# Fitting an antibody to a putative pre-16S rRNA nuclease

A surface that mixes charged and nonpolar side chains poses a chemical problem: a binder must displace water from it without stranding polar groups. The site on this putative pre-16S rRNA nuclease from Hyphomicrobiales was such a surface, built from helices and adjoining loops. The binder was an antibody Fv. All structures and outcomes described here were computed predictions, not laboratory measurements.

Target sequence: MAIITIDRVISHLLSKQTIAGLDLGTKTIGIAISDISLTFSNPRPVIQRKKFTLDALKLIKIFDHENVGVAIIGLPINMDGSNGPRVQATRTFVSNIAMYTKIPFIFWDERLSTIAAQRHLLEIDVSRIKRENRIDSAAAAFILQGALDRIQILRQNHTEG

Starting design: VH: EVQLVQSGAEVKKPGSSVKVSCKASGGDTSIGGLNWVRQAPGQGLEWMGGIFSSEGTTNYAQKFQGRVTITADESTSTAYMELSSLRSEDTAVYFCARGTQSNPFNLGIWGQGTMVTVSS VL: QSVLTQPPSASGTPGLRVTISCSGSSSDIEDVIINWYQHLPGTAPKLLIHSDDRRPSGVPDRFSGSKSGTSASLAISGLQSEDEADYYCAAFDVDLDALVFGGGTKLTVL

Predicted complex (target, then binder):
Amino acid sequence: MAIITIDRVISHLLSKQTIAGLDLGTKTIGIAISDISLTFSNPRPVIQRKKFTLDALKLIKIFDHENVGVAIIGLPINMDGSNGPRVQATRTFVSNIAMYTKIPFIFWDERLSTIAAQRHLLEIDVSRIKRENRIDSAAAAFILQGALDRIQILRQNHTEG
Amino acid sequence: EVQLVQSGAEVKKPGSSVKVSCKASGGDTSIGGLNWVRQAPGQGLEWMGGIFSSEGTTNYAQKFQGRVTITADESTSTAYMELSSLRSEDTAVYFCARGTQSNPFNLGIWGQGTMVTVSS
Amino acid sequence: QSVLTQPPSASGTPGLRVTISCSGSSSDIEDVIINWYQHLPGTAPKLLIHSDDRRPSGVPDRFSGSKSGTSASLAISGLQSEDEADYYCAAFDVDLDALVFGGGTKLTVL
């Protein structure tokens, strides 16, 4: 399975493919999907985690249904550069899913945005949304949007020739 | 697009081995996600196993564990299935089939099949 | 689940609709992905439906898949004589760590 860097994303996408954003939690997987123009992220309902193999099957069904060509997964490195408690779990998840899909993955360093502070605010908003019977993958959407913004910068640099 | 072309029919004696090849051409010729499925006369389709990475990660159906070996050569875009200790019950058409990038079990591309006959 | 159960045969009238069922040995079929294959003897199988309900390019829209509760279904509307074939459901079985095919349904067009 290929783990690639963000600068290689365009070379791995076919026409009309989308990019997925993933937020791997202990109990849920947050999911967001880009538009075809790779401009905006759109959250999808979370996956309630059960066992790894069932979680993987749900993900690859979504990848098929949404025509996903590349997946971005948040890597929760602490602001001081140390590994957060879920970094190894995230790396292990990506390593294990290689049996079930050949879609390339990009680890997205969550320090590249204010996502750590936004996660706190999103947890407050998610609690209110759950009380209203709505569960969104807002953290996954922020992860994906950060990656999409970076891709736009990289595309502008390639077309300056 | 991608085509899978298998080696020709074989007649084998009980106790021997057979090695069937499957070559990918056109389009994306990577070998990962290649599966082997057989059909004995009058029977349904039966999954034997597959190869899921270019480094040789494999998974085999329990029925064939210890008798089947699936390998790949990325330089020639060719996969192989070797079945040992053949019995008359192994008489079947053997297919290779490839999944999609997103799901290796969405078997969208199939080889033409290879008839293997095991008789004394 | 370890077994996908299909009726061994089905029949339909040209122009009408037929359904072929696929059920697991437990209630967990909702948690797995169901694919459907069409197999004409003497040829390679053809992927007809993937991811429960999606048609690959080139498959006519009169073929449809659905999944509900403990079973999955393949429906063929506007039945044609060339639809006479064997039909298989398939799923990856998480307990066996293996791809499993149903026993197959022989469809006759009368």

Binder residues are labelled HC (heavy chain) or LC (light chain) and numbered sequentially along each chain, not by an antibody convention. Each candidate was made from the current lead and compared with it.

## The light chain's second loop and the heavy chain's third

The first candidate carried LC R54→L, in CDR-L2, and ranked far better than the starting design. Arginine had hydrogen-bonded to target H65 and rested against it, whereas leucine lay against both target D64 and H65. A backbone hydrogen bond between LC S51 and target H65 also disappeared. Compact nonpolar cover apparently suited this helix end more than those polar contacts did. This candidate became the current lead.

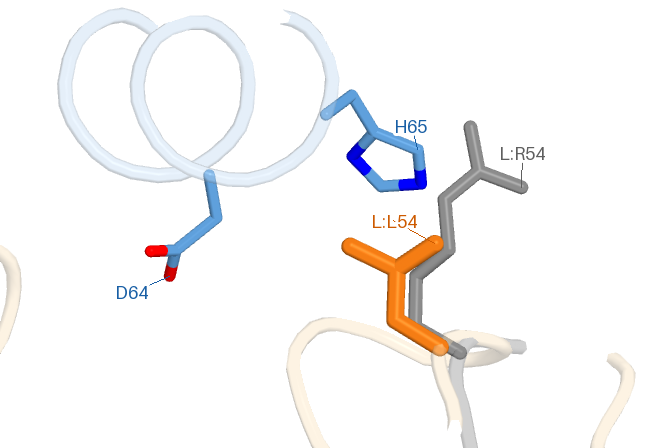
LC R54→L beside target D64 and H65, with the old side chain gray, the new one orange and target residues blue. The close-ups each come from a single predicted structure, whose polar contacts are dashed; the description keeps to bonds found in a majority of the models.

HC Q101→P, in CDR-H3, was predicted to destabilize the complex and was dropped. Proline preserved the backbone hydrogen bonds to target T101 and K102 but lost glutamine's packing against target K102 and I103. The side chain therefore seemed to contribute something beyond the backbone pairing.

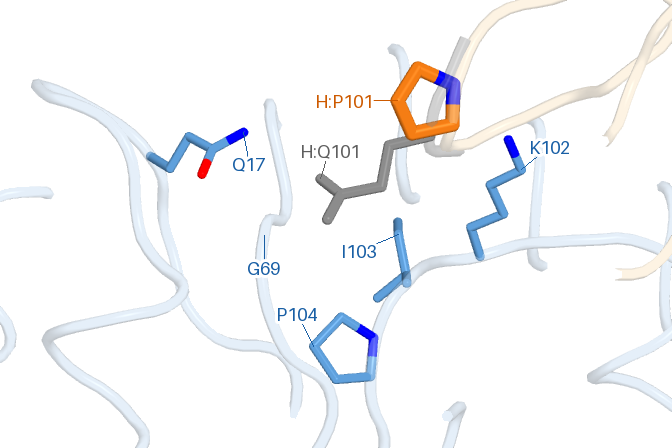
HC Q101→P with target K102, I103 and P104.

For LC L54→G, the predicted effect was strongly negative, so leucine stayed. Leucine had covered target D64 and H65, but the glycine candidate could not be placed reliably on the target, leaving no new contacts to interpret. Lost packing or a more flexible loop might have been responsible.

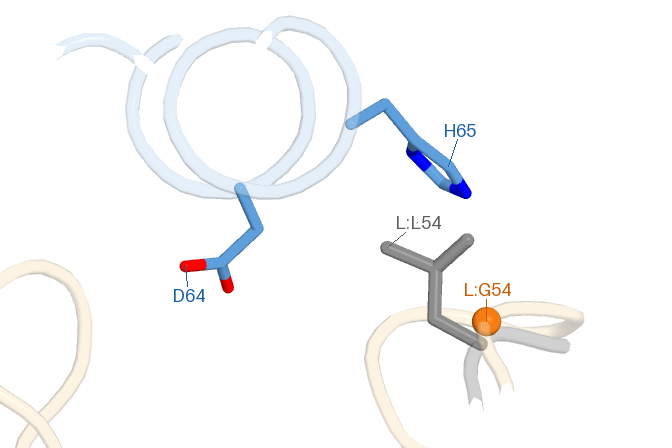
LC L54→G with target D64 and H65.

The pair HC N103→K and HC P104→L ranked worse and was set aside. Lysine kept the contact with target I60 and added a salt bridge to target D64. Leucine extended proline's contact with target Y100 across target M99 through K102 and gained a backbone hydrogen bond. However, HC S102 lost its packing against target I103, and HC R98 came near the similarly charged target K102. These costs may have outweighed the additions, although neither edit could be blamed alone.

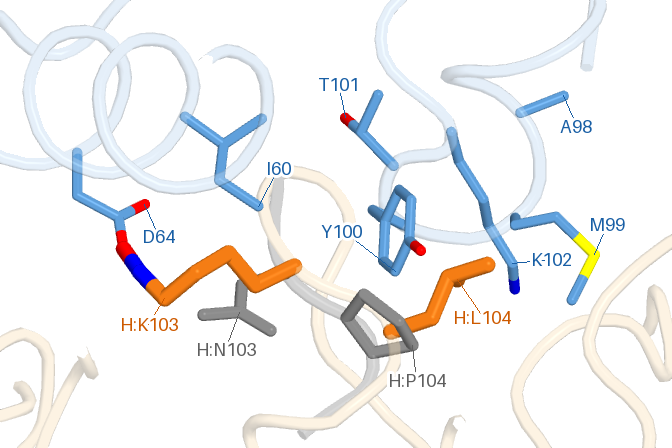
HC N103→K and HC P104→L with target I60, D64 and A98 through K102.

Combining HC S102→V with LC I33→V was predicted to stabilize the complex. The HC valine gave up serine's hydrogen bond to target D64 but nestled against target F63, D64 and I103, keeping the backbone bond to target T101. The shorter LC residue retained contact with target K61 while losing target L57. A better nonpolar fit near target F63 and I103 was a plausible explanation, but the edits were not tested separately. Both entered the current lead.

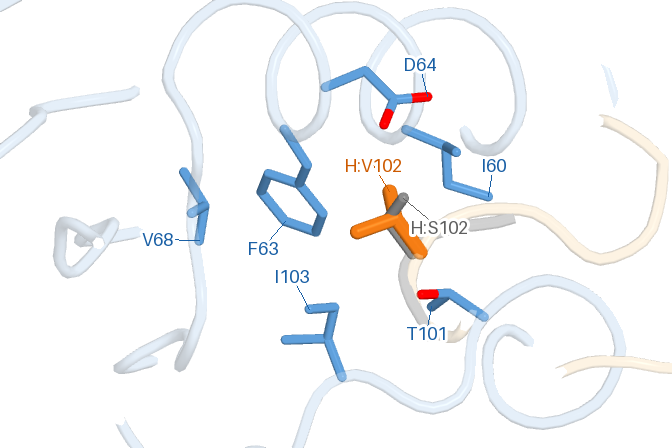
HC S102→V among target I60, F63, D64, V68, T101 and I103.

A candidate with HC F52→P and LC L54→N was far inferior by the score and was discarded. HC position 52 exchanged a glancing contact with target K102 for one with target M99, while nearby HC serines gained contacts. The LC asparagine only grazed target D64 and H65, which leucine had covered. Losing that cover was a likely cause, consistent with the glycine result, though proline may have contributed.

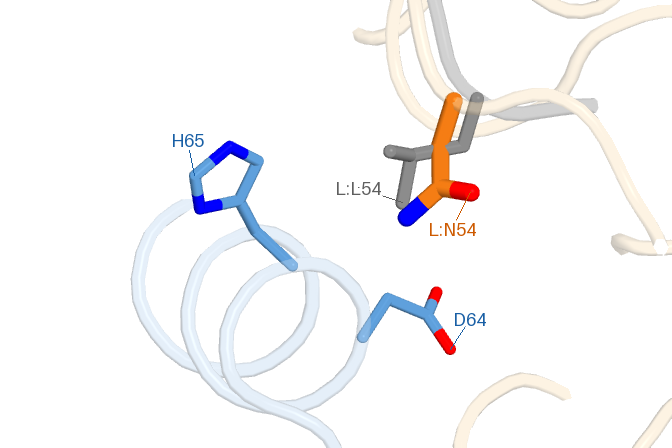
LC L54→N next to target D64 and H65.

## The heavy-chain side of the site

HC N106→G ranked worse, leaving the current lead unchanged. Asparagine had hydrogen-bonded to target D64, whereas glycine made no persistent contact. HC N103 picked up a bond to that aspartate, and HC F105 settled against target L57 and Y100, but these contacts apparently did not replace a well-positioned amide.

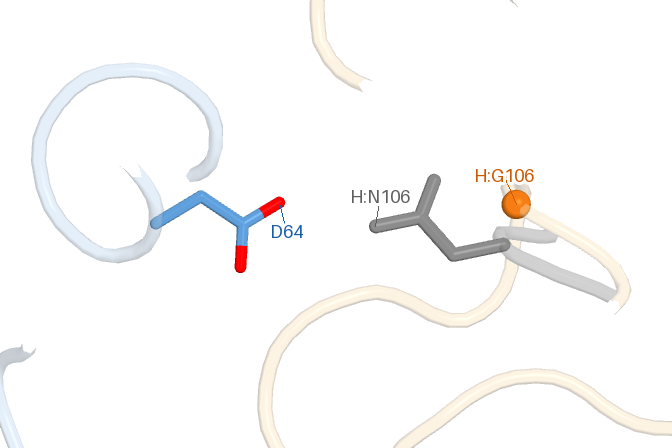
HC N106→G and target D64.

The predicted effect of HC S54→E, in CDR-H2, was neutral, and the edit was not kept. Neither residue engaged the target consistently, which probably explained why the added charge mattered little.

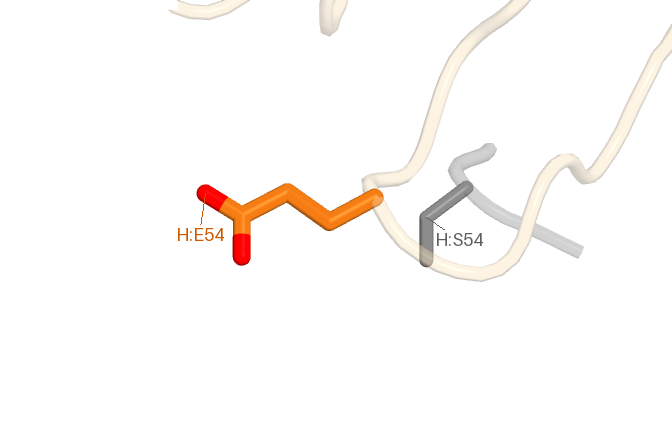
HC S54→E, with no target residue near enough to be drawn.

With HC P104→N, the candidate was superior by the score and became the current lead. Like proline, asparagine leaned on target Y100, but it also paired with that residue's backbone and hydrogen-bonded to target K102 and the backbone of target M99. HC G99 and HC T100 gained backbone bonds to target K102, and HC F52 met target M99. Asparagine offers both a side-chain amide and the backbone NH that proline lacks, which likely helped this network form.

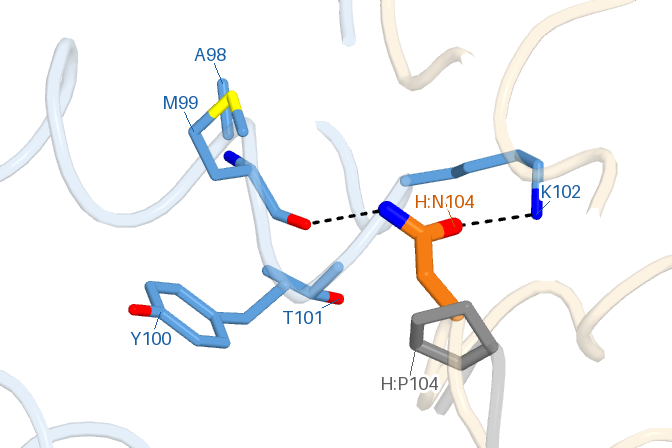
HC P104→N alongside target A98 through K102.

## The surrounding loops and the helical face

LC F92→M, in CDR-L3, ranked about level with the current lead and was not adopted. Phenylalanine had touched target T53, L57 and Y100, while methionine reached only target L57. New hydrogen bonds from LC D97 to target T53 and Y100 may have compensated.

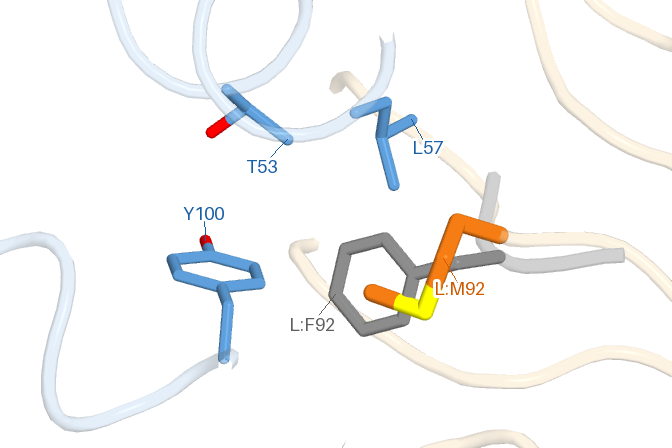
LC F92→M facing target T53, L57 and Y100.

HC G33→S, in CDR-H1, left predicted stability essentially unchanged, so glycine remained. Both residues merely brushed target K102. Elsewhere, HC N104 gained packing against target T101 while HC G99 lost its bond to target K102, possibly an even exchange.

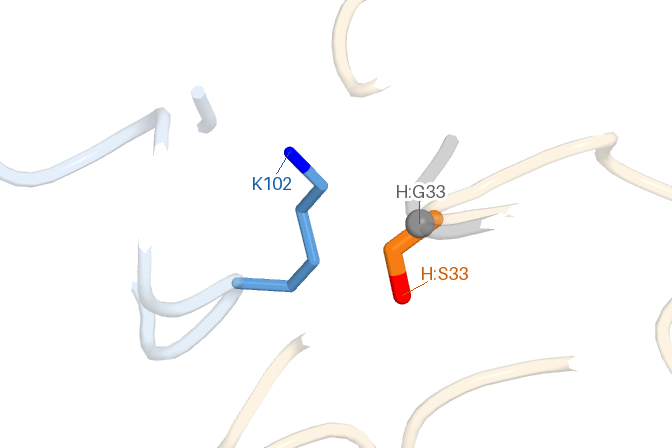
HC G33→S near target K102.

LC F92→K was predicted to destabilize the complex greatly and was rejected. The ring's contacts with target T53, L57 and Y100 gave way to a hydrogen bond from lysine to the backbone of target M99. Since methionine had been tolerated, this position seemed to need nonpolar character more than an aromatic ring specifically.

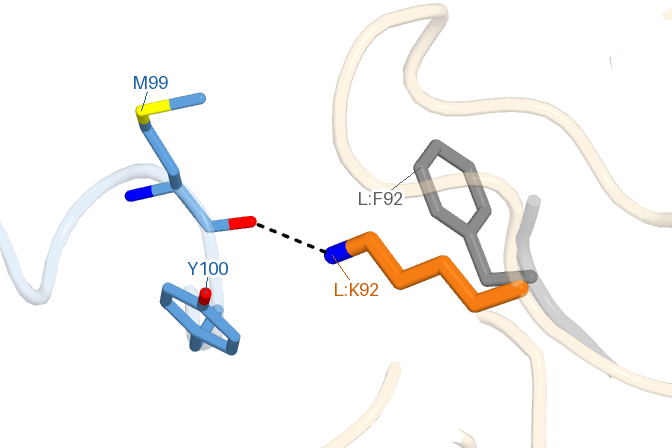
LC F92→K with target M99 and Y100, the old binder superimposed on the new pose.

LC V94→A was about equivalent by the score and was not carried forward. Alanine still touched target T53 and L54, and a backbone hydrogen bond replaced valine's packing against target K51. LC V33 also reached target L57. Valine's extra bulk thus appeared dispensable.

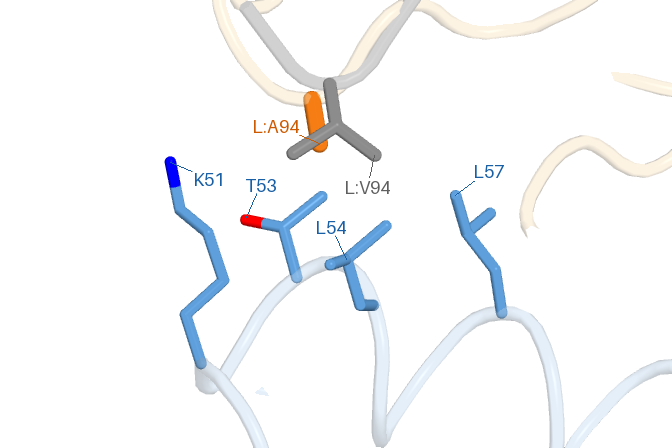
LC V94→A with target K51, T53, L54 and L57.

LC D31→L, in CDR-L1, made no appreciable difference to the ranking, and aspartate was retained. It had rested against target L54 and K58 and formed a salt bridge with the latter, whereas leucine only skimmed target L54. The contacts did not explain why this loss was tolerated.

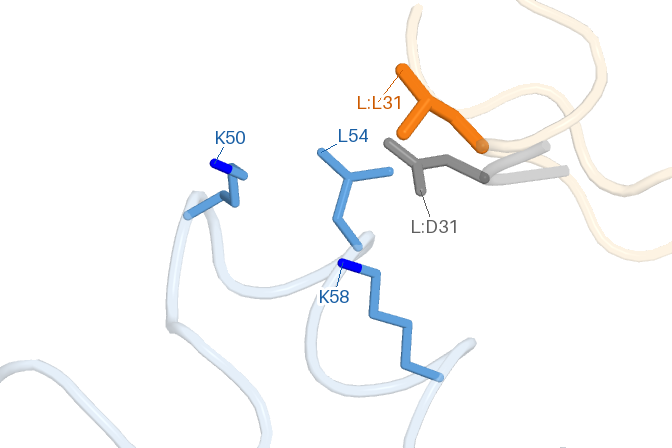
LC D31→L with target K50, L54 and K58.

Together, HC G32→L and HC N103→D had a neutral predicted effect, and neither was kept. Leucine made a backbone hydrogen bond to target K102, which glycine had scarcely reached. Aspartate preserved the contact with target I60 but placed negative charge near target D64. HC T57 lost contact with target M99, while the like-charge encounter between HC R98 and target K102 disappeared. Gains and losses may have cancelled.

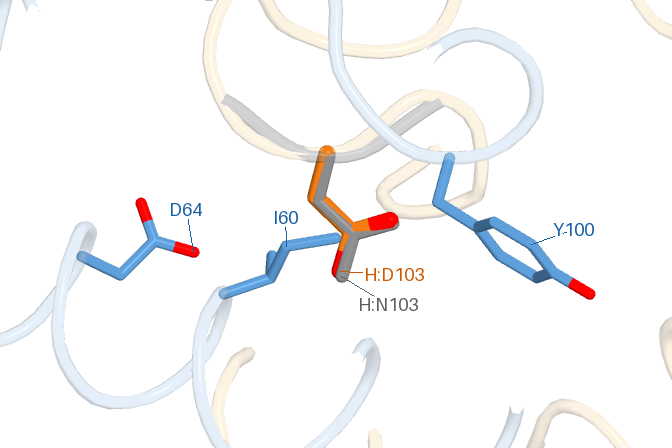
HC N103→D with target I60, D64 and Y100.

## The interface as a whole

The best design overall combined LC R54→L, LC I33→V, HC S102→V and HC P104→N. It ranked far better than the start, and its interface was predicted with confidence.

Final design: VH: EVQLVQSGAEVKKPGSSVKVSCKASGGDTSIGGLNWVRQAPGQGLEWMGGIFSSEGTTNYAQKFQGRVTITADESTSTAYMELSSLRSEDTAVYFCARGTQVNNFNLGIWGQGTMVTVSS VL: QSVLTQPPSASGTPGLRVTISCSGSSSDIEDVVINWYQHLPGTAPKLLIHSDDLRPSGVPDRFSGSKSGTSASLAISGLQSEDEADYYCAAFDVDLDALVFGGGTKLTVL

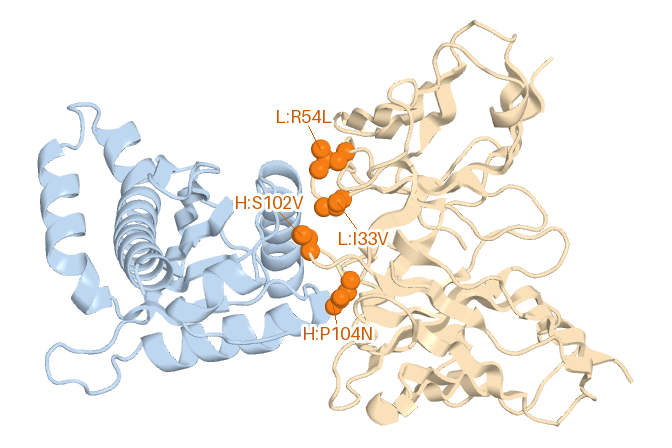
The whole final complex, with the target pale blue, the binder pale orange and side chains that differ from the start as orange spheres.

The predictions favored nonpolar cover on the target's helices: leucine at LC 54 over target D64 and H65, and phenylalanine or methionine at LC 92 against target L57. Valine at HC 102, beside target F63 and I103, was also favored, though tested only together with valine at LC 33. Amide side chains carried much of the rest, with HC Q101 and HC N104 along target M99 through I103, and HC N106 bonded to target D64.

HC 33, HC 54, LC 31 and LC 94 tolerated the replacements tried without benefit. The changes to avoid, by these predictions, were glycine at LC 54 or HC 106, proline at HC 101 and lysine at LC 92, along with the pairings of HC P52 with LC N54 and HC K103 with HC L104.